# Editing an antibody against a YCII-related protein

The surface this antibody Fv covers is mostly helical, mixing small and hydrophobic side chains with a few polar and acidic ones. Two arginines on strands and a proline in a loop complete the patch. The target is a YCII-related domain-containing protein from Acidobacteriota, possibly just one domain of it.

Target sequence: MLKADGLSWYAARNYIFAPKKPLVMSGYIFGILVRGPKWTPEETVETKKIQEGHMANINRLAQAGKLVLAGPFENGGARRGVFIFKVATLAEAQALTDTDPAVIAGRLRIELHRWSVPEGMLK

Starting design: VH: QVQLVESGGGLVQPGGSLRLSCAASGLTVSKNYMNWVRQAPGKGLEWVSVIRLGGITNYADSVKGRFTISRHNSKNTLYLEMNSLRPEDTAVYYCARGNIKVAGGFDVWGQGTTVTVSS VL: DIQLTQSPSSLSASVGDRVTITCQASQDIDGDLNWYQQKPGKAPKLLIYDASKLHTGVPSRFSASGSGTDFTFTISSLQPEDIATYYCQHVKDSYDMTVTFGGGTKVEIK

Computed backbone of the complex, before any changes:
């Protein structure tokens, strides 16, 4: 979040970039990974298998071009990390998260938000 | 052609149980968000439950703890197990597909099966 | 939970009239609202998704608009076959997914 006192992202962005033509925005879905209702701290054979499936699912979605960024928070608590999806809708992103073994097992939830950034900013 | 066909409705006494089925053809139940929606006589539509792609389920508060949605993937069939039935559960029960490509809109519906809960 | 309030609950209009139905959400839902037609004795039919997008095979006399909390559904020229009850719907895309329908608007021909 910008440290602006209630200014919109558009207002702050337009002042800084002031382009001669309208700024082109790219749409993404921003996902915040949080501990789910069945999360436990113990490392077991089952939780290790779920974690392996979670990582495999990340790789699968990245290879399909759907998940363009993923990363953990370094000093995590209940919030575990971030996913950035390149899909058109919240419904599409939810369908992708619904296939994650950690989400299915209730160890993670992923909170999804529509997210716009200037084209090219994420590459 | 895509089709959903409900069955298993009937007359049941309060406190009783009933299991509804929804047979699907032309779509794969496990690859779609599958929903139950009910409509009491002369009333509006009320969402009941969903089973999602990975098997995650959600329920309306009015049925939580009493109803269970499930599916059988090889039979391509959706189920609604209803327990502790009450007169207010009397309705036509529809199954419906929530289609991701149309913003989760329910683009395929069955014709419904009637459940009557009465003494 | 999000509540959807439709207005009016019923209306009567003549063939050829413009008919307008509103749906108000209890909180901001962006453009995440769908519209359905249900003819007597039949299952509902999806007409419009994402507030304004016409579903395949739906006649162009049907349209809708809105965002945030206020949504409008319009039949530009009412036809006899448009006698039905119309419902708005919101699908909450979250881990705790819920689906809400409006109370419906019954449309009749004078």
């Amino acid at each position: 979040m910008l440290k602006a006192d209630g200014l919109s992202w558009y207002a702050a962005r337009n002042y800084i970039f002031a382009p001669k033509k309208p700024l082109v925005m790219s749409g993404y879905i921003f996902g915040i990974l949080v501990r789910g209702p069945k999360w436990t701290p113990e490392e077991t054979v089952e939780t290790k298998k779920i974690q392996e499936g979670h990582m495999a699912n990340i790789n699968r979605l990245a290879q399909a071009g759907k998940l363009v960024l993923a990363g953990p928070f370094e000093n995590g608590g209940a919030r575990r990390g971030v996913f950035i999806f390149k899909v058109a809708t919240l419904a599409e992103a939810q369908a992708l998260t619904d296939t994650d073994p950690a989400v299915i097992a209730g160890r993670l939830r992923i909170e999804l938000h529509r997210w716009s950034v200037p084209e090219g900013m994420l590459k | 052609q895509v089709q959903l066909v409900e069955s298993g409705g009937g007359l049941v006494q309060p406190g009783g149980s009933l299991r509804l089925s929804c047979a699907a053809s032309g779509l794969t139940v496990s690859k779609n968000y599958m929903n139950w929606v009910r409509q009491a006589p002369g009333k509006g539509l009320e969402w009941v439950s969903v089973i999602r792609l990975g098997g995650i389920t959600n329920y309306a508060d009015s049925v939580k703890g009493r109803f269970t949605i499930s599916r059988h993937n090889s039979k391509n069939t959706l189920y609604l197990e209803m327990n502790s039935l009450r007169p207010e559960d009397t309705a036509v029960y529809y199954c419906a597909r929530g289609n991701i490509k149309v913003a989760g809109g329910f683009d395929v519906w069955g014709q419904g099966t009637t459940v009557t809960v009465s003494s | 939970d999000i509540q959807l309030t439709q207005s009016p609950s019923s209306l009567s209009a003549s063939v050829g009239d413009r008919v307008t139905i509103t749906c108000q959400a209890s909180q901001d839902i962006d453009g995440d609202l769908n519209w359905y037609q249900q003819k007597p004795g039949k299952a509902p039919k999806l007409l419009i998704y994402d507030a304004s997008k016409l579903h395949t095979g739906v006649p162009s006399r049907f349209s809708a608009s809105g965002s945030g909390t206020d949504f409008t559904f319009t039949i530009s020229s009412l036809q006899p076959e448009d006698i039905a009850t119309y419902y708005c719907q919101h699908v909450k895309d979250s881990y705790d997914m819920t689906v809400t329908f409006g109370g419906g608007t019954k449309v009749e021909i004078k």

Nothing here is measured in a lab: the structures are predicted, and each effect is judged from the modelled interface. Numbering runs sequentially along each chain, without an antibody numbering scheme. Binder residues carry a VH or VL label.

At the start, VH Y33 and VH R52 meet target D98, while VH I56 lies against target V103 and I104. VL Y95 touches target P37, V103 and R109, and VL D30 and VL D32 form salt bridges with target R114. Each variant is built on the running best and compared with it.

## 1. VH I56L / VL D30E

Together, VH I56L and VL D30E outperform the starting design in silico and become the running best. In CDR-H2, isoleucine rests against target V103 and I104, whereas leucine only grazes them and D98. In CDR-L1, the longer glutamate keeps the salt bridge to target R114 and adds packing against it. Elsewhere, VL D96 loses its salt bridge to target R109. This variant alone cannot tell us which edit helps.

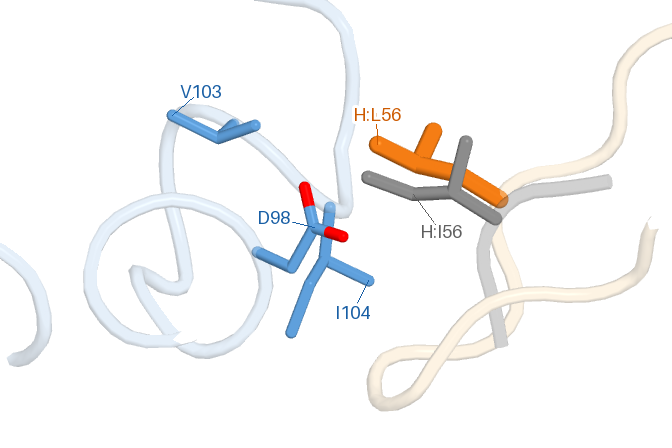
VH I56L beside target D98, V103 and I104, with the old side chain in gray, the new one in orange and target residues in blue. These views use one predicted model apiece and draw its polar contacts as dashes; the description keeps to bonds found in a majority of the models.

## 2. VH L56G / VL D32P

Combining VH L56G with VL D32P ranks far worse, and the model cannot place the antibody with confidence. Glycine removes the side chain near target V103 and I104, while proline removes an acid paired with target R114 and constrains the CDR-L1 backbone. Either could be responsible, and neither is kept.

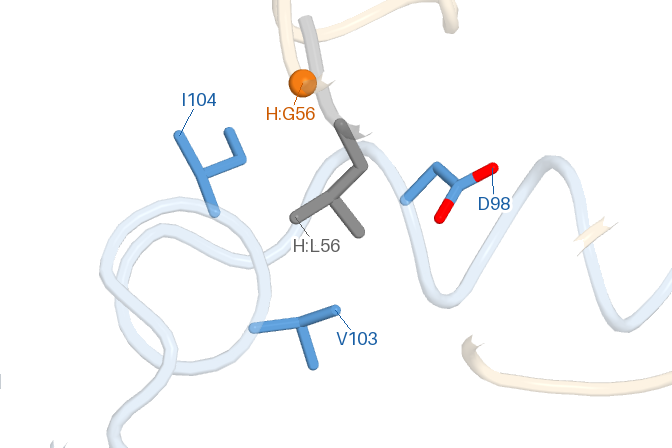
VH L56G near target D98, V103 and I104.

## 3. VH G54Y

VH G54Y is predicted to weaken binding greatly, leaving no reliable bound structure. The original CDR-H2 glycine lightly brushes target D98 and I104. A tyrosine ring may not fit so close to the target, or the loop may need a backbone shape that glycine adopts easily. Glycine stays.

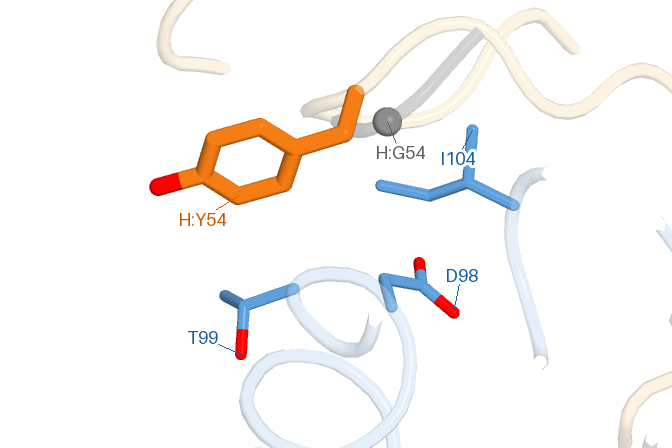
VH G54Y near target D98, T99 and I104.

## 4. VL V99I

VL V99I ranks better and joins the running best. Neither valine nor isoleucine makes lasting contact with the target at this CDR-L3 position, so the contacts do not explain the gain. The extra carbon might help support the loop from within the antibody.

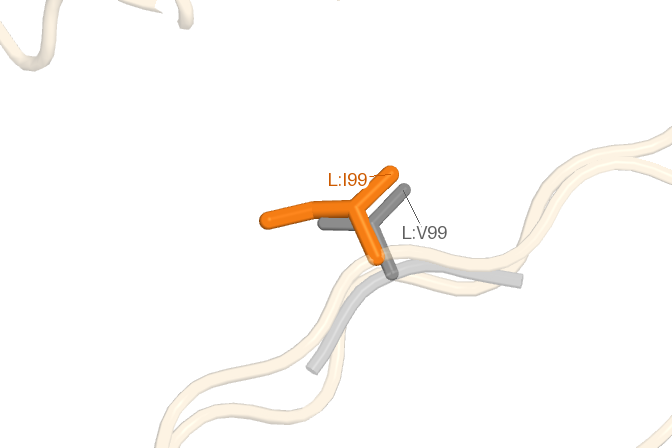
VL V99I, with no target residue close enough to be drawn.

## 5. VH G54D / VL E30L

The pair VH G54D and VL E30L underperforms badly in silico and is dropped. With no trustworthy model of the complex, only the old contacts can guide us. Aspartate would put a negative charge near target D98, and leucine cannot preserve the salt bridge to target R114. Both are plausible costs.

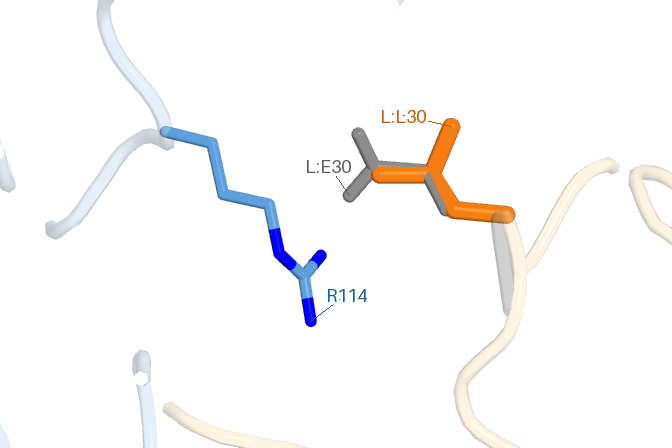
VL E30L near target R114, with the variant laid onto the earlier design's pose.

## 6. VH G54F / VL D32E

With VH G54F and VL D32E, the antibody is predicted to bind much more weakly, and its placement is again uncertain. Glutamate retains the charge that pairs with target R114, although its extra length could upset the geometry. Phenylalanine is the likelier problem, since the similar tyrosine at VH 54 ranks far worse by itself. Both edits are discarded.

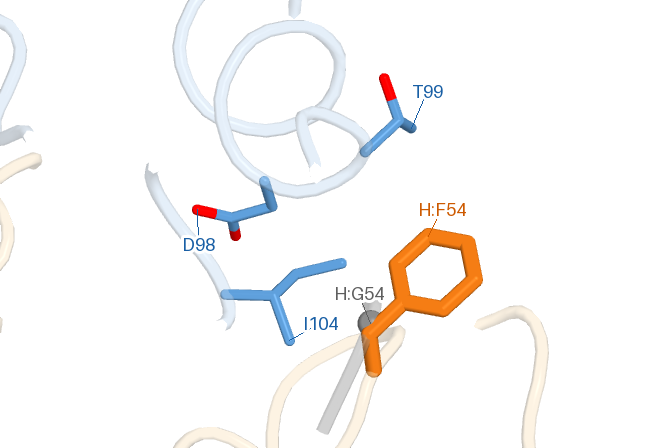
VH G54F near target D98, T99 and I104.

## 7. VL D93F

VL D93F is predicted to strengthen binding and is carried forward. Old and new side chains touch the same target residues, L90, A91 and Q94, but a nonpolar ring probably suits this largely hydrophobic helical patch better than a carboxylate, which is costly to pull out of water. VH Y33 also gains a hydrogen bond to the backbone of target A95.

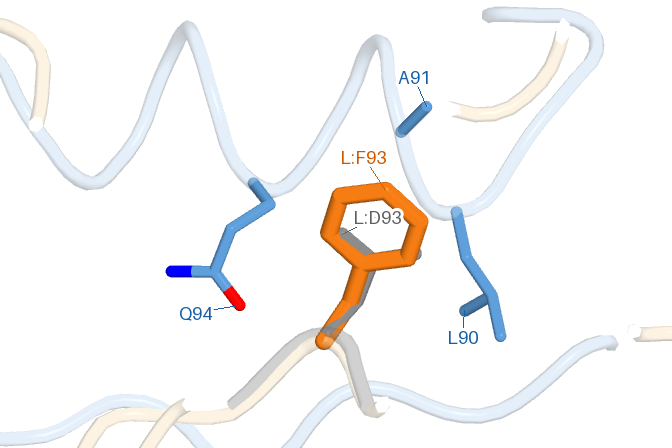
VL D93F beside target L90, A91 and Q94.

## 8. VL D32Y

VL D32Y ranks worse, so the aspartate remains. Tyrosine lies against target L90 and R114 and hydrogen-bonds to the arginine, but gives up the salt bridge. VL E30 loses both its packing and its salt bridge with R114, while VL D50 picks up a bridge instead. The new contacts apparently do not make up for the original pair of CDR-L1 acids.

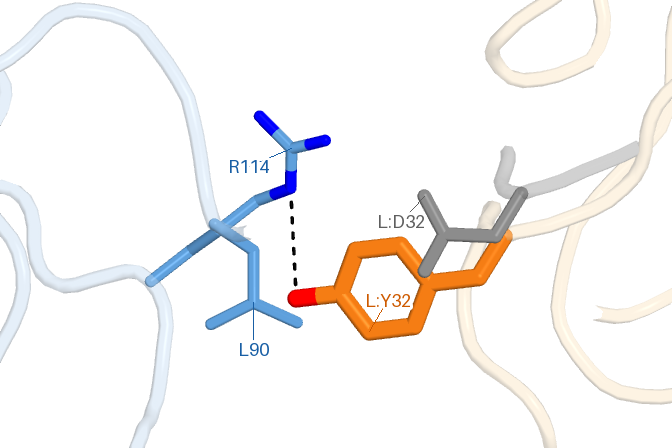
VL D32Y beside target L90 and R114.

## 9. VH L56G

On its own, VH L56G is predicted to be deleterious and is not kept. In the running best, leucine sits against target V103 and I104, whereas glycine holds no stable contact. VL Y95 also loses touch with target P37 and V103, and a new contact between VH L53 and target T99 evidently does not compensate. The drop is smaller than in variant 2, hinting that VL D32P adds a cost there, though the backgrounds differ.

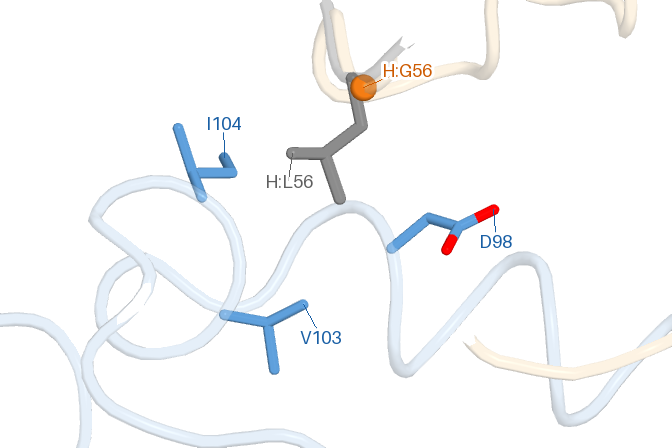
VH L56G near target D98, V103 and I104.

## 10. VL E30D

Reverting with VL E30D is predicted to be neutral, and the running best keeps its glutamate. Aspartate gives up the packing against target R114 but retains the salt bridge, suggesting that charge matters more than length here. This points tentatively to VH I56L as the useful edit in variant 1, although other positions have since changed.

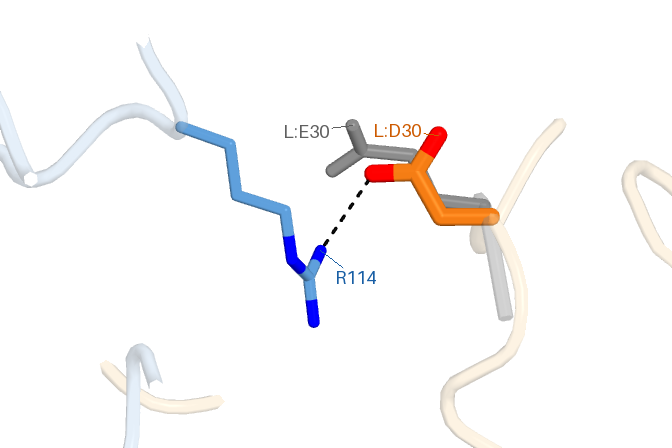
VL E30D beside target R114.

## 11. VH R52K / VL Y95L

VH R52K paired with VL Y95L ranks far worse, and both are set aside. Lysine still touches target D98 but loses the salt bridge, perhaps lacking the reach of arginine's broad charged tip. Leucine keeps only R109 of the tyrosine's target partners, releasing P37 and V103. VL F93 also loses contact with target L90. With two sites disturbed, neither edit can take all the blame.

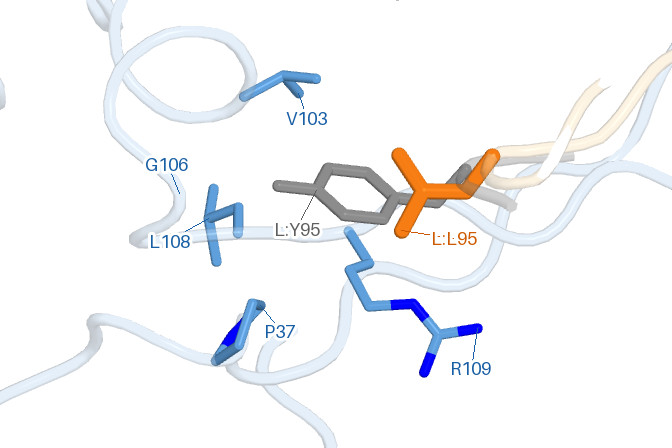
VL Y95L near target P37, V103, G106, L108 and R109.

## 12. VL Y95I

VL Y95I alone is predicted to weaken binding sharply, so tyrosine stays. Like leucine, isoleucine touches target R109 but misses P37 and V103. Being hydrophobic seems insufficient here: the long, flat ring probably spans a gap that shorter, branched side chains cannot.

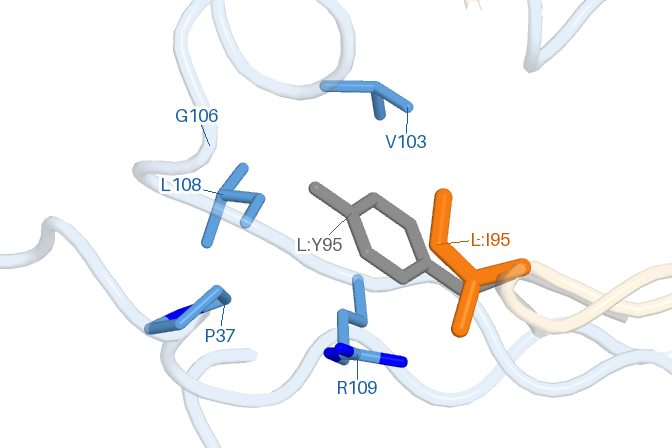
VL Y95I near target P37, V103, G106, L108 and R109.

## 13. VH L56P

VH L56P underperforms by a wide margin in silico and is dropped. Proline leaves target V103 and I104 and only skims D98, while VL Y95 loses V103 as well. As with glycine, removing the leucine appears to loosen a hydrophobic cluster shared by both chains. Proline may also distort CDR-H2, which could explain the steeper fall.

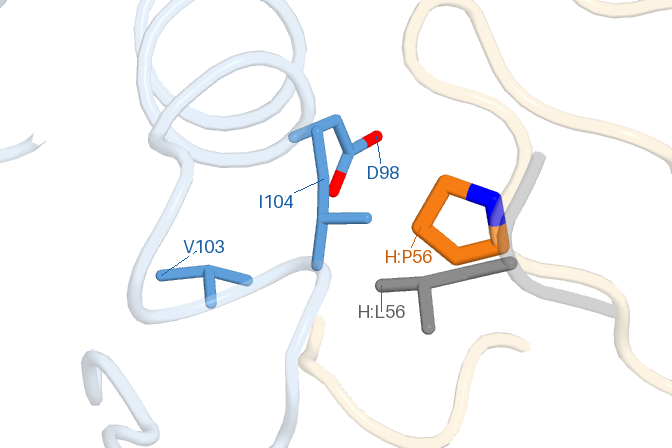
VH L56P near target D98, V103 and I104.

## 14. VH G54D / VH L56G

The double edit VH G54D / VH L56G is predicted to be strongly deleterious, with no dependable docked structure, and the running best is unchanged. It removes the leucine covering target V103 and I104 and introduces an acid near target D98. Because VH L56G alone costs less on the same background, the aspartate probably adds to the damage.

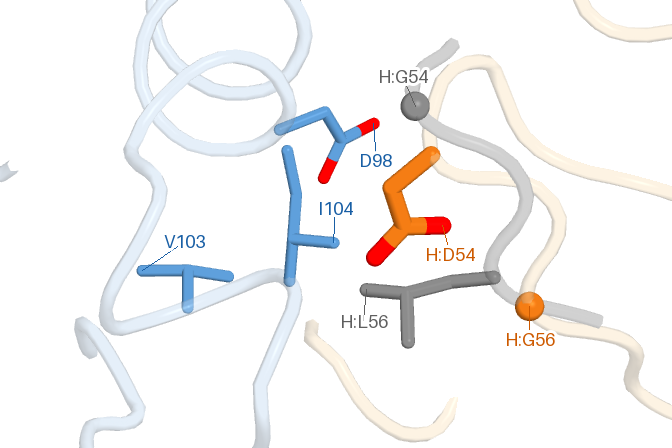
VH G54D / VH L56G near target D98, V103 and I104.

## 15. VH Y33H

VH Y33H ranks worse and is not adopted. In CDR-H1, tyrosine hydrogen-bonds to target D98 and to the backbone of target A95. Histidine exchanges these for a hydrogen bond to target Q94, probably because its shorter side chain cannot reach the original partners.

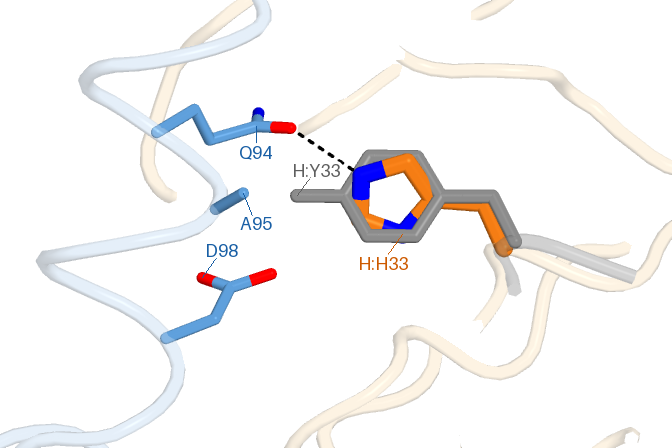
VH Y33H near target Q94, A95 and D98.

## 16. VL F93T

With VL F93T, the design is predicted to bind more weakly, so phenylalanine remains. Threonine still touches target L90 and Q94 but loses A91. Elsewhere, VH Y33 gains packing against target A95, and VL E30 loses its packing against target R114. Together with the earlier aspartate, this suggests that small polar side chains suit the patch less well than a large nonpolar one.

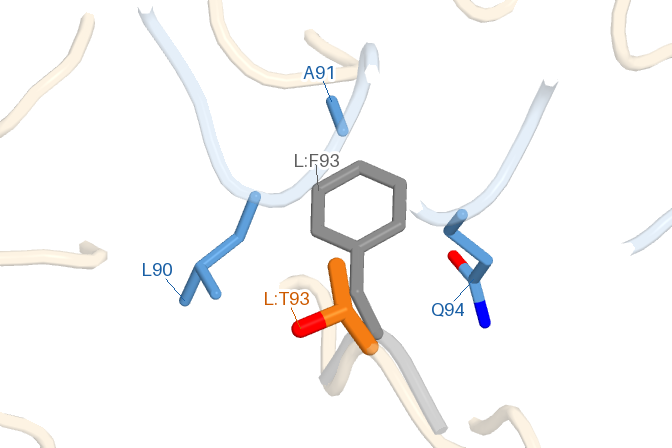
VL F93T beside target L90, A91 and Q94.

## What this target wants

The best design overall is variant 7, carrying VH I56L / VL D30E / VL D93F / VL V99I. It ranks far better than the start, and its interface is predicted with confidence.

Final design: VH: QVQLVESGGGLVQPGGSLRLSCAASGLTVSKNYMNWVRQAPGKGLEWVSVIRLGGLTNYADSVKGRFTISRHNSKNTLYLEMNSLRPEDTAVYYCARGNIKVAGGFDVWGQGTTVTVSS VL: DIQLTQSPSSLSASVGDRVTITCQASQDIEGDLNWYQQKPGKAPKLLIYDASKLHTGVPSRFSASGSGTDFTFTISSLQPEDIATYYCQHVKFSYDMTITFGGGTKVEIK

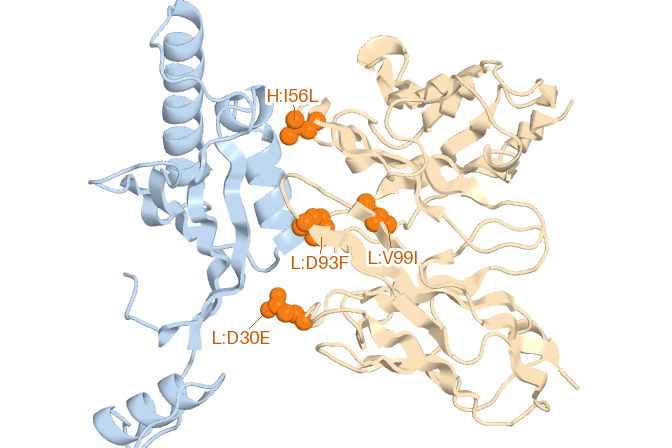
The whole final complex, with the target in pale blue, the binder in pale orange and side chains that differ from the start as orange spheres.

The predictions favor hydrophobic cover in two places. One is phenylalanine at VL 93, over target L90, A91 and Q94. The other is leucine at VH 56, against target V103 and I104, alongside tyrosine at VL 95, spanning target P37, V103 and R109. Isoleucine at VL 99 is also favored, without a steady target contact.

Around the charged residues, the models prefer complementary partners. Target R114 takes acids at VL 30 and VL 32, with either aspartate or glutamate serving at VL 30. Target D98 takes a hydrogen bond from VH Y33 and a salt bridge from VH R52, although that arginine is never edited alone. VH L53, VH I100, VL S94 and VL M97 complete the contacts with the helical face and remain untested.

The predictions argue against glycine or proline at VH 56, aliphatic replacements for VL Y95, small polar residues at VL 93, histidine at VH 33 and tyrosine at VL 32. They also favor keeping glycine at VH 54: every variant replacing it ranks far worse, though only tyrosine is tested in isolation.